The surface this binder covered runs along a helix near the target's C-terminus, over the loop leading into it and onto neighbouring strands, mixing greasy side chains with polar ones and exposed backbone. The target is a nicotinamidase-related amidase from the Terrabacteria group, and the binder is an 81-residue minibinder. All structures and binding effects described here were computed, not measured in a laboratory.

Target sequence: MNIALLIIDVQEAFIGQRRGEQGYSNTFEYINETAALFRKAHKPVIIVRDIEGGDDENFQNVKELNVEDSDIEVLKEFSNSFWRTNLEEILKERNVDFVVLCGNAAEHCVLATYNGADERGYGVAMLQNGIFALHPNGLLDIFNNRSVISYQVISYMLNNL

Starting binder: MKLRFRFSSADEAELERYKARFLQYLHNQGFSEEIIEKMVDFFEGVMRYALEEGFPDFSDDDDFRYFMKSVVDLYAFIKRR

The binder's second helix set F42, V46 and Y49 against the target's Y156. A loop followed, passing the target's Y151 and Q152, and the third helix laid Y66, F67, S70, L74 and F77 across the rest of the site. A script chose the mutations, and each candidate was built on and compared with the current lead, initially this starting binder.

The first candidate carried P56G, removing a loop proline that only grazed the target's Q152. It was flagged as probably neutral for predicted affinity. The glycine made no lasting contact, and the proline had apparently offered little to lose. The lead stayed.

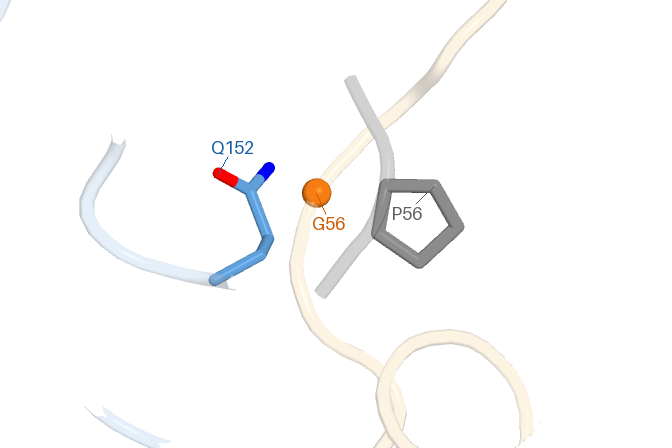
P56G near the target's Q152, with the old side chain in gray, the new one in orange and target residues in blue. These views use one predicted model apiece and draw its polar contacts as dashes; only those that persist from model to model count as bonds in the text.

S70W replaced a third-helix serine that lay against the target's I149 and V153 and hydrogen-bonded to the backbone of S150. Relative to the current lead, this made a far poorer predicted binder, and it was dropped. The model could not place it on the target with confidence. A serine so close to the target's backbone probably occupied a space much too small for tryptophan.

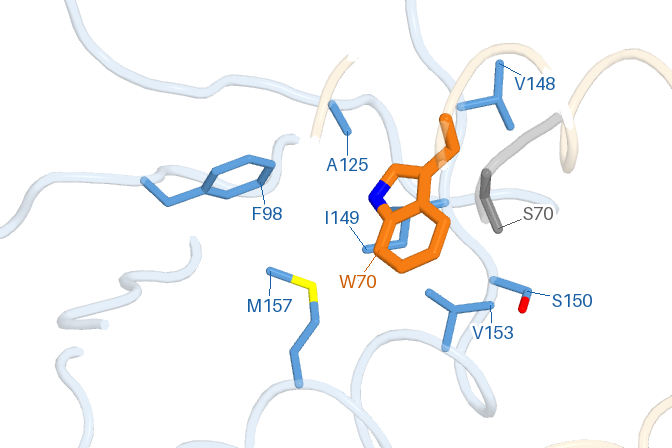
S70W with the target's I149, S150, V153 and their neighbours.

F55L changed a loop phenylalanine resting on the target's Y151, Q152 and S155. As a result, predicted affinity rose, and this candidate became the lead. Leucine itself touched only Q152, but the binder's P56 now lay against Y151 and made a backbone hydrogen bond to Q152, while its L74 reached V153. The smaller side chain may have let the loop settle more snugly.

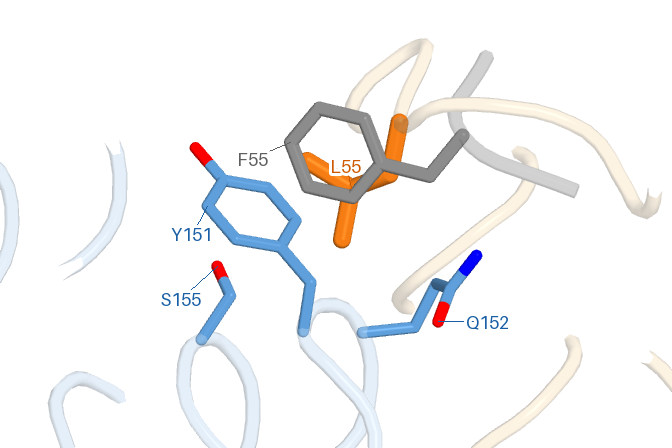
F55L beside the target's Y151, Q152 and S155.

F77W enlarged a third-helix ring that sat on the target's M1, F98 and G123. Given this mutation, the model expected much the same binding, so the lead was unchanged. Tryptophan kept those contacts and reached the target's D97, suggesting room for a bigger ring but little reward for one.

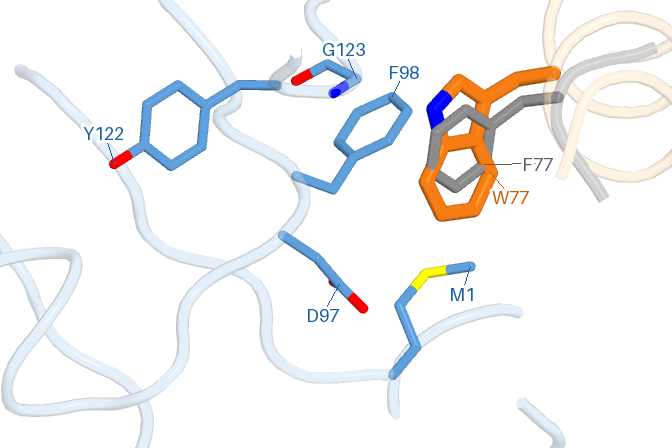
F77W among the target's M1, D97, F98 and G123.

Y49F took the hydroxyl off a second-helix tyrosine that hydrogen-bonded to the target's S155 and N159 and leaned on both, as well as on Y156. The flag here was for little predicted change, and the lead held. Phenylalanine lost the hydrogen bonds but kept the packing. The ring seemed to matter more, perhaps because water can satisfy those polar partners equally well.

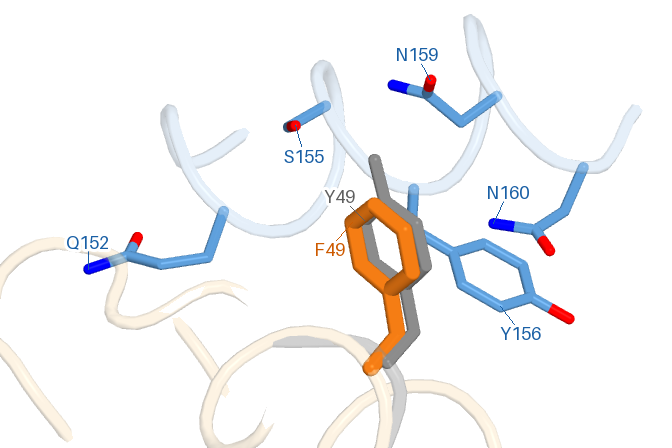
Y49F against the target's S155, Y156 and N159.

F42M+V46H+D63H altered two binder residues that pressed on the target's Y156 and an aspartate that hydrogen-bonded to its Q128. Compared with the current lead, the result was modelled as a much weaker binder and set aside. M42 lost touch with the target, H46 met its V153 and Y156, and H63 bonded to its N129 instead. The binder's P56 also lost its hold. Disturbing the hydrophobic cover over Y156 was a plausible cause, though no single mutation could be blamed.

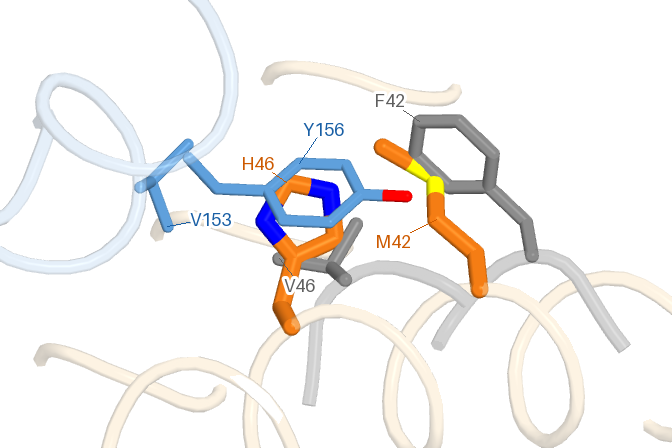
V46H and F42M near the target's V153 and Y156.

Y49L+L55Y+D73K changed the tyrosine on the target's S155, Y156 and N159, the leucine on its Q152, and a third-helix aspartate touching its S147. With these mutations, predicted affinity fell sharply, and the lead was retained. No reliable arrangement of the complex emerged, so contacts could not explain the loss. Removing one ring, adding another and reversing a charge could each have contributed.

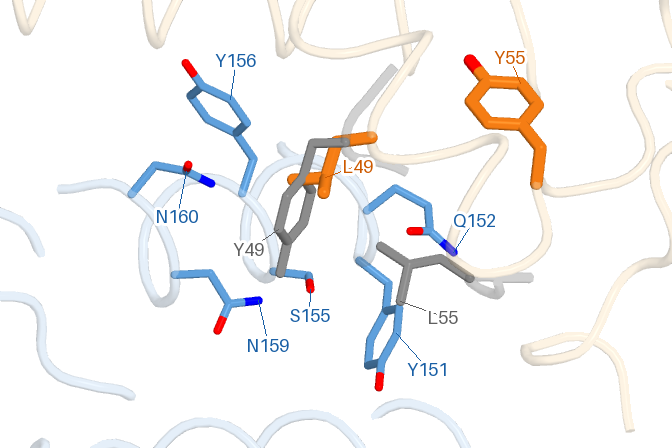
Y49L and L55Y with the target's Y151, Q152, S155, Y156 and N159.

F58P put proline in place of a loop phenylalanine that just brushed the target's Q152. For this candidate the model expected diminished binding, and it was not kept. P58 made no stable contact, and the binder's L55 and P56 lost theirs, despite new hydrogen bonds from its G54 to the target's Q152 and its R65 to the target's N144. Proline restricts the backbone and probably reshaped the loop.

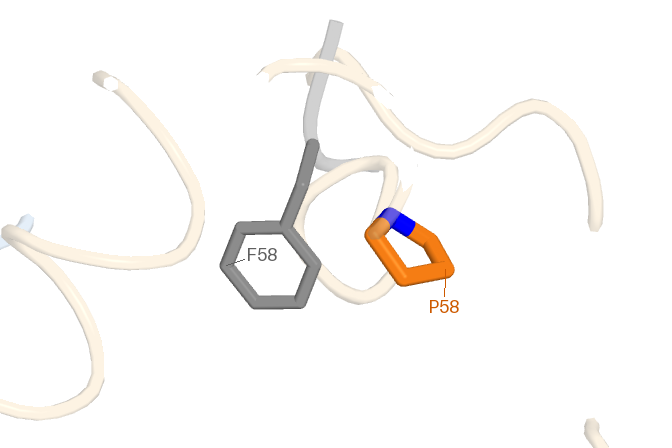
F58P, with the old binder overlaid on the new pose and no target residue near enough to draw.

L55Y, on its own, swapped the loop leucine touching the target's Q152 for tyrosine. It was flagged for a predicted loss of affinity, so leucine stayed. Tyrosine covered the target's Y151, Q152 and S155, even hydrogen-bonding to S155, but the binder's P56 lost its packing and backbone bond. This echoed the original phenylalanine: a ring here touched more of the target, yet seemed to keep the loop from seating well.

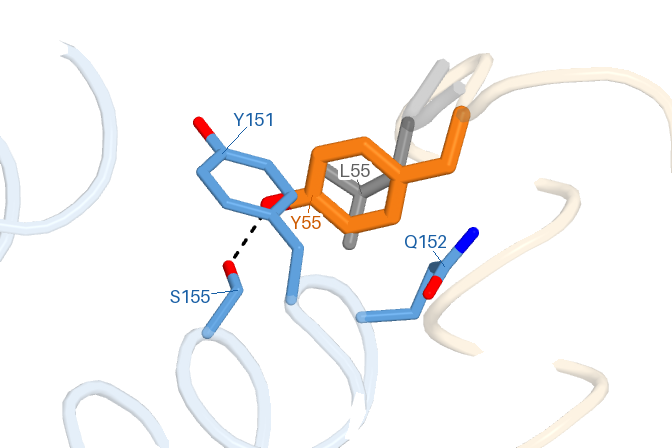
L55Y beside the target's Y151, Q152 and S155.

R81I replaced the binder's C-terminal arginine, which formed a salt bridge with the target's D97. Relative to the current lead, this gave an equivalent binder in the prediction and was not adopted. Isoleucine made no persistent contact, while the binder's D63 picked up a hydrogen bond to the target's N129. A salt bridge at a mobile, wet chain end was probably worth little.

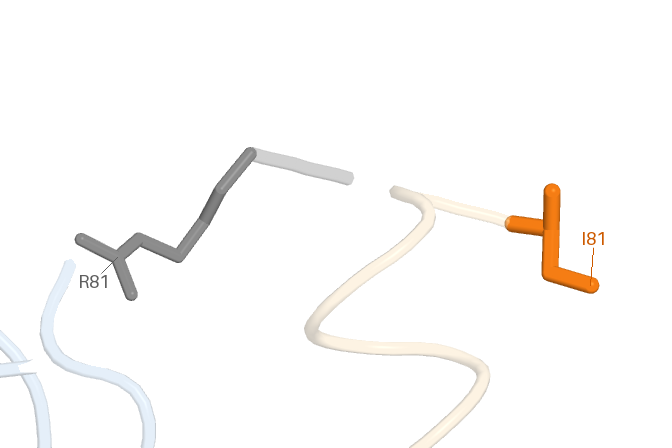
R81I, with the old binder superimposed on the new pose and no target residue close enough to show.

P56R+D73N+L74F changed the proline holding the target's Y151 and Q152, the aspartate by its S147, and a third-helix leucine on its V153 and M157. As a result, much of the computed affinity was lost, and the candidate was discarded. R56 found no regular partner, although N73 added a hydrogen bond to the target's V148 backbone and F74 reached its M1. Loosening the loop or crowding position 74 might have outweighed those additions, but the effects could not be separated.

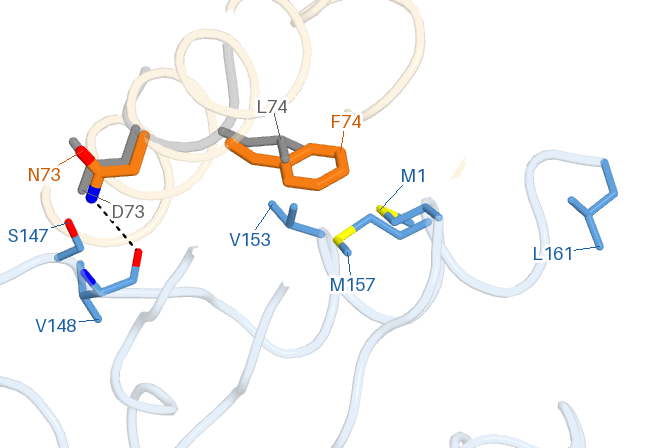
L74F and D73N with the target's M1, S147, V148, V153 and M157.

S70Q lengthened the serine that, in this lead, touched the target's I149 and hydrogen-bonded to the backbone of V148 and S150. Given glutamine, the model expected greatly diminished binding, so serine remained. Q70 made hydrogen bonds to the target's Q128 and S150, but the binder's L55 came off Q152, and its P56 lost the Y151 contact and the backbone bond. As with tryptophan, size was the likely problem, with the longer side chain perhaps wedging the loop out of place.

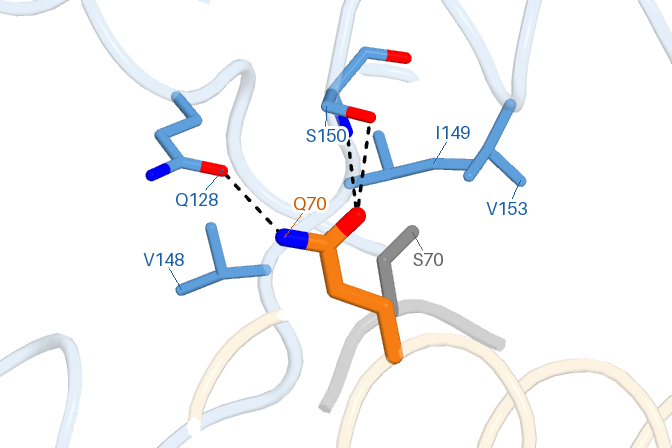
S70Q among the target's Q128, V148, I149, S150 and V153.

F5V+P56G+D73Y changed a phenylalanine with no regular target contact, the proline on the target's Y151 and Q152, and the aspartate against its S147. The flag was for a predicted affinity gain, and all three mutations went into the new lead. Y73 spread over the target's F98, V124, A125 and S147 and hydrogen-bonded to the V124 backbone. V5 and G56 made no lasting contacts, but the binder's L55 took over the Y151 packing and the backbone bond to Q152, while its K69 lost contacts. Tyrosine covering a largely hydrophobic patch was the most appealing explanation, although it was never tested alone.

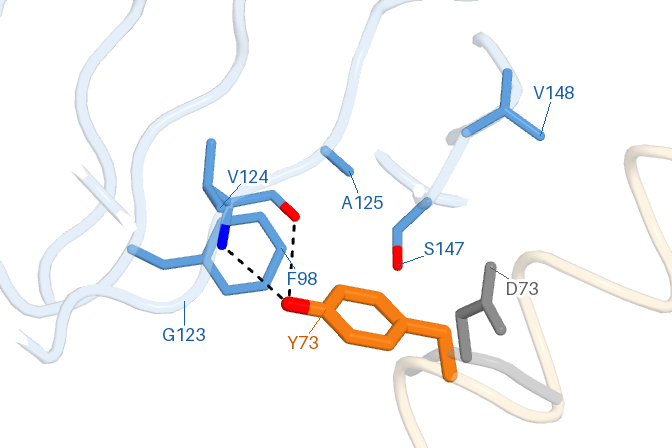
D73Y with the target's F98, V124, A125 and S147.

Y49F+A50M+F77W changed the tyrosine bonded to the target's S155 and N159, a second-helix alanine against its Q152, and the ring on its M1, D97, F98 and G123. Against the current lead, this was a far poorer predicted binder and went no further. All three positions kept their packing partners, but Y49's hydrogen bonds vanished, the binder's L55 lost Y151 and its backbone bond, and F58 left Q152. Since Y49F and F77W had each been neutral in the previous lead, suspicion fell on methionine crowding the loop, though the combination could also have been responsible.

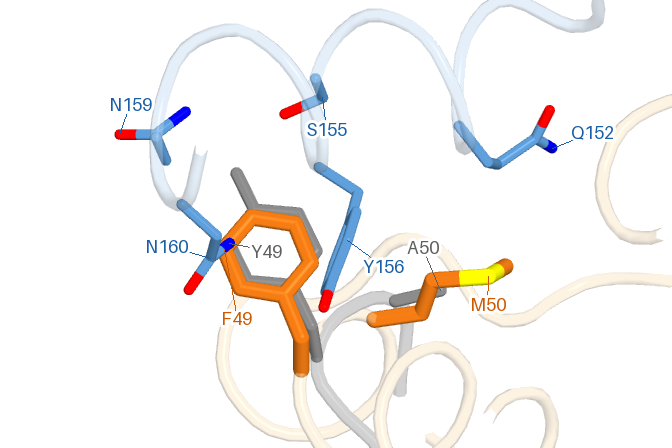
Y49F and A50M near the target's Q152, S155, Y156 and N159.

V46I+M47L+D62E made conservative changes to a valine on the target's Y156, a methionine without steady contact, and an aspartate skimming its Q128. Predicted affinity was neither gained nor lost, and the lead stood. Each replacement behaved like its predecessor, presumably because the chemistry was so similar. The binder's F42 and I78 slipped off the target's Y156 and L161, respectively, at no evident cost.

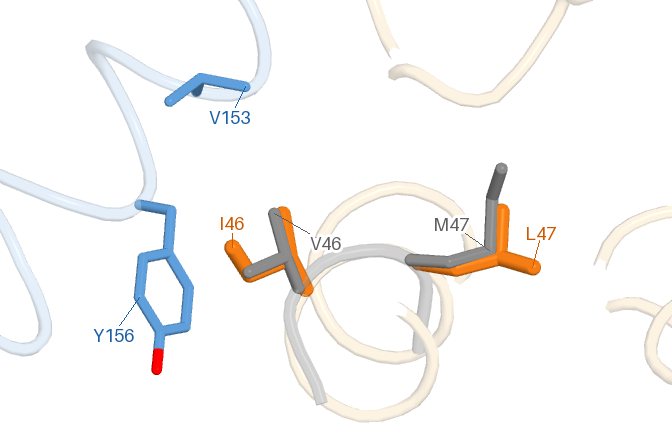
V46I and M47L near the target's V153 and Y156.

A50S+L74N+F77N put polar groups in place of the alanine on the target's Q152, the leucine on its V153, Y156, M157 and L161, and the phenylalanine on its M1, D97, F98 and G123. Given these mutations, the model expected much weaker binding, and they were rejected. The binder shifted on the target. S50 still met Q152, but N74 touched only I149 and V153, and N77 only F98. Asparagine is probably too short and polar to cover this greasy surface, though the three changes were not tested separately.

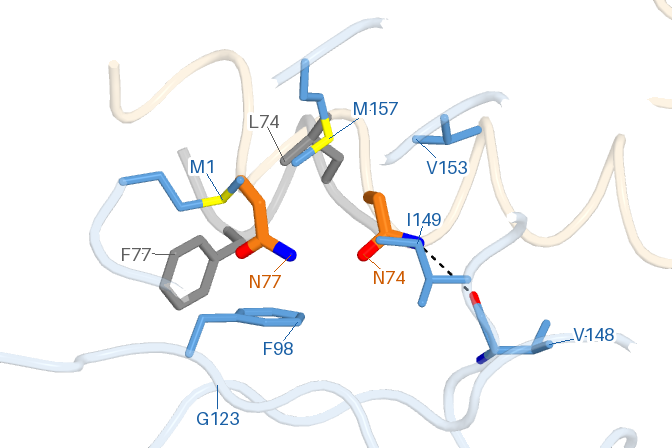
L74N and F77N with the target's M1, F98, I149, V153 and M157.

L3T changed a leucine near the binder's N-terminus that had no sustained contact with the target. It was flagged as likely making no difference to predicted affinity, and the lead was kept. Threonine also stayed clear of the target, which probably explained the indifference.

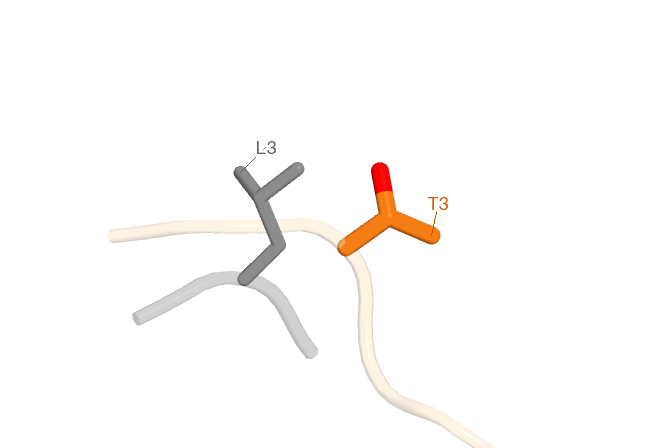
L3T, with the old binder laid over the new pose and no target residue within drawing range.

F77W was tried again, now with Y73 nearby, replacing the ring on the target's M1, D97, F98 and G123. Relative to the current lead, the predicted binder was about equal, so phenylalanine stayed. Tryptophan touched the same residues, again suggesting that either ring covered this patch adequately.

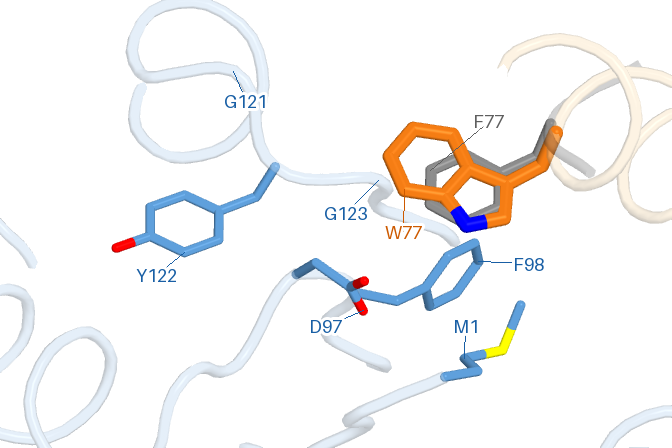
F77W against the target's M1, D97, F98 and G123.

The best design overall carried F5V+F55L+P56G+D73Y. It was predicted to bind better than the starting binder, with a confidently modelled interface.

Final binder: MKLRVRFSSADEAELERYKARFLQYLHNQGFSEEIIEKMVDFFEGVMRYALEEGLGDFSDDDDFRYFMKSVVYLYAFIKRR

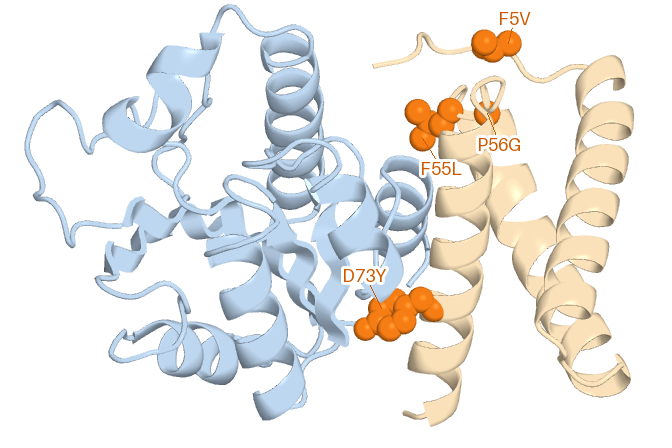
The whole final complex, with the target in pale blue, the binder in pale orange and side chains that differ from the start as orange spheres.

For this target, the predictions favor a third helix that covers the hydrophobic surface: leucine at binder position 74 on the target's V153, M157 and L161, and phenylalanine or tryptophan at 77 over its M1 and F98. Tyrosine at 73, reaching the target's F98 and V124 backbone, belonged to an improved combination. Position 70 favors a small serine that can hydrogen-bond to the target's backbone. The binder's Y66 and F67 also sat in the interface but were never varied.

Along the target's helix, the models favor hydrophobic residues at binder positions 42 and 46, an aromatic ring at 49 with the hydroxyl apparently optional, and probably a small alanine at 50. The loop did best with leucine at 55 and a backbone free to hydrogen-bond to the target's Q152. The predictions argue against bulk at 70, rings at 55, proline at 58 and, less certainly, polar replacements at 46, 74 and 77. They also discourage chasing extra side-chain hydrogen bonds when the price is unseating that loop.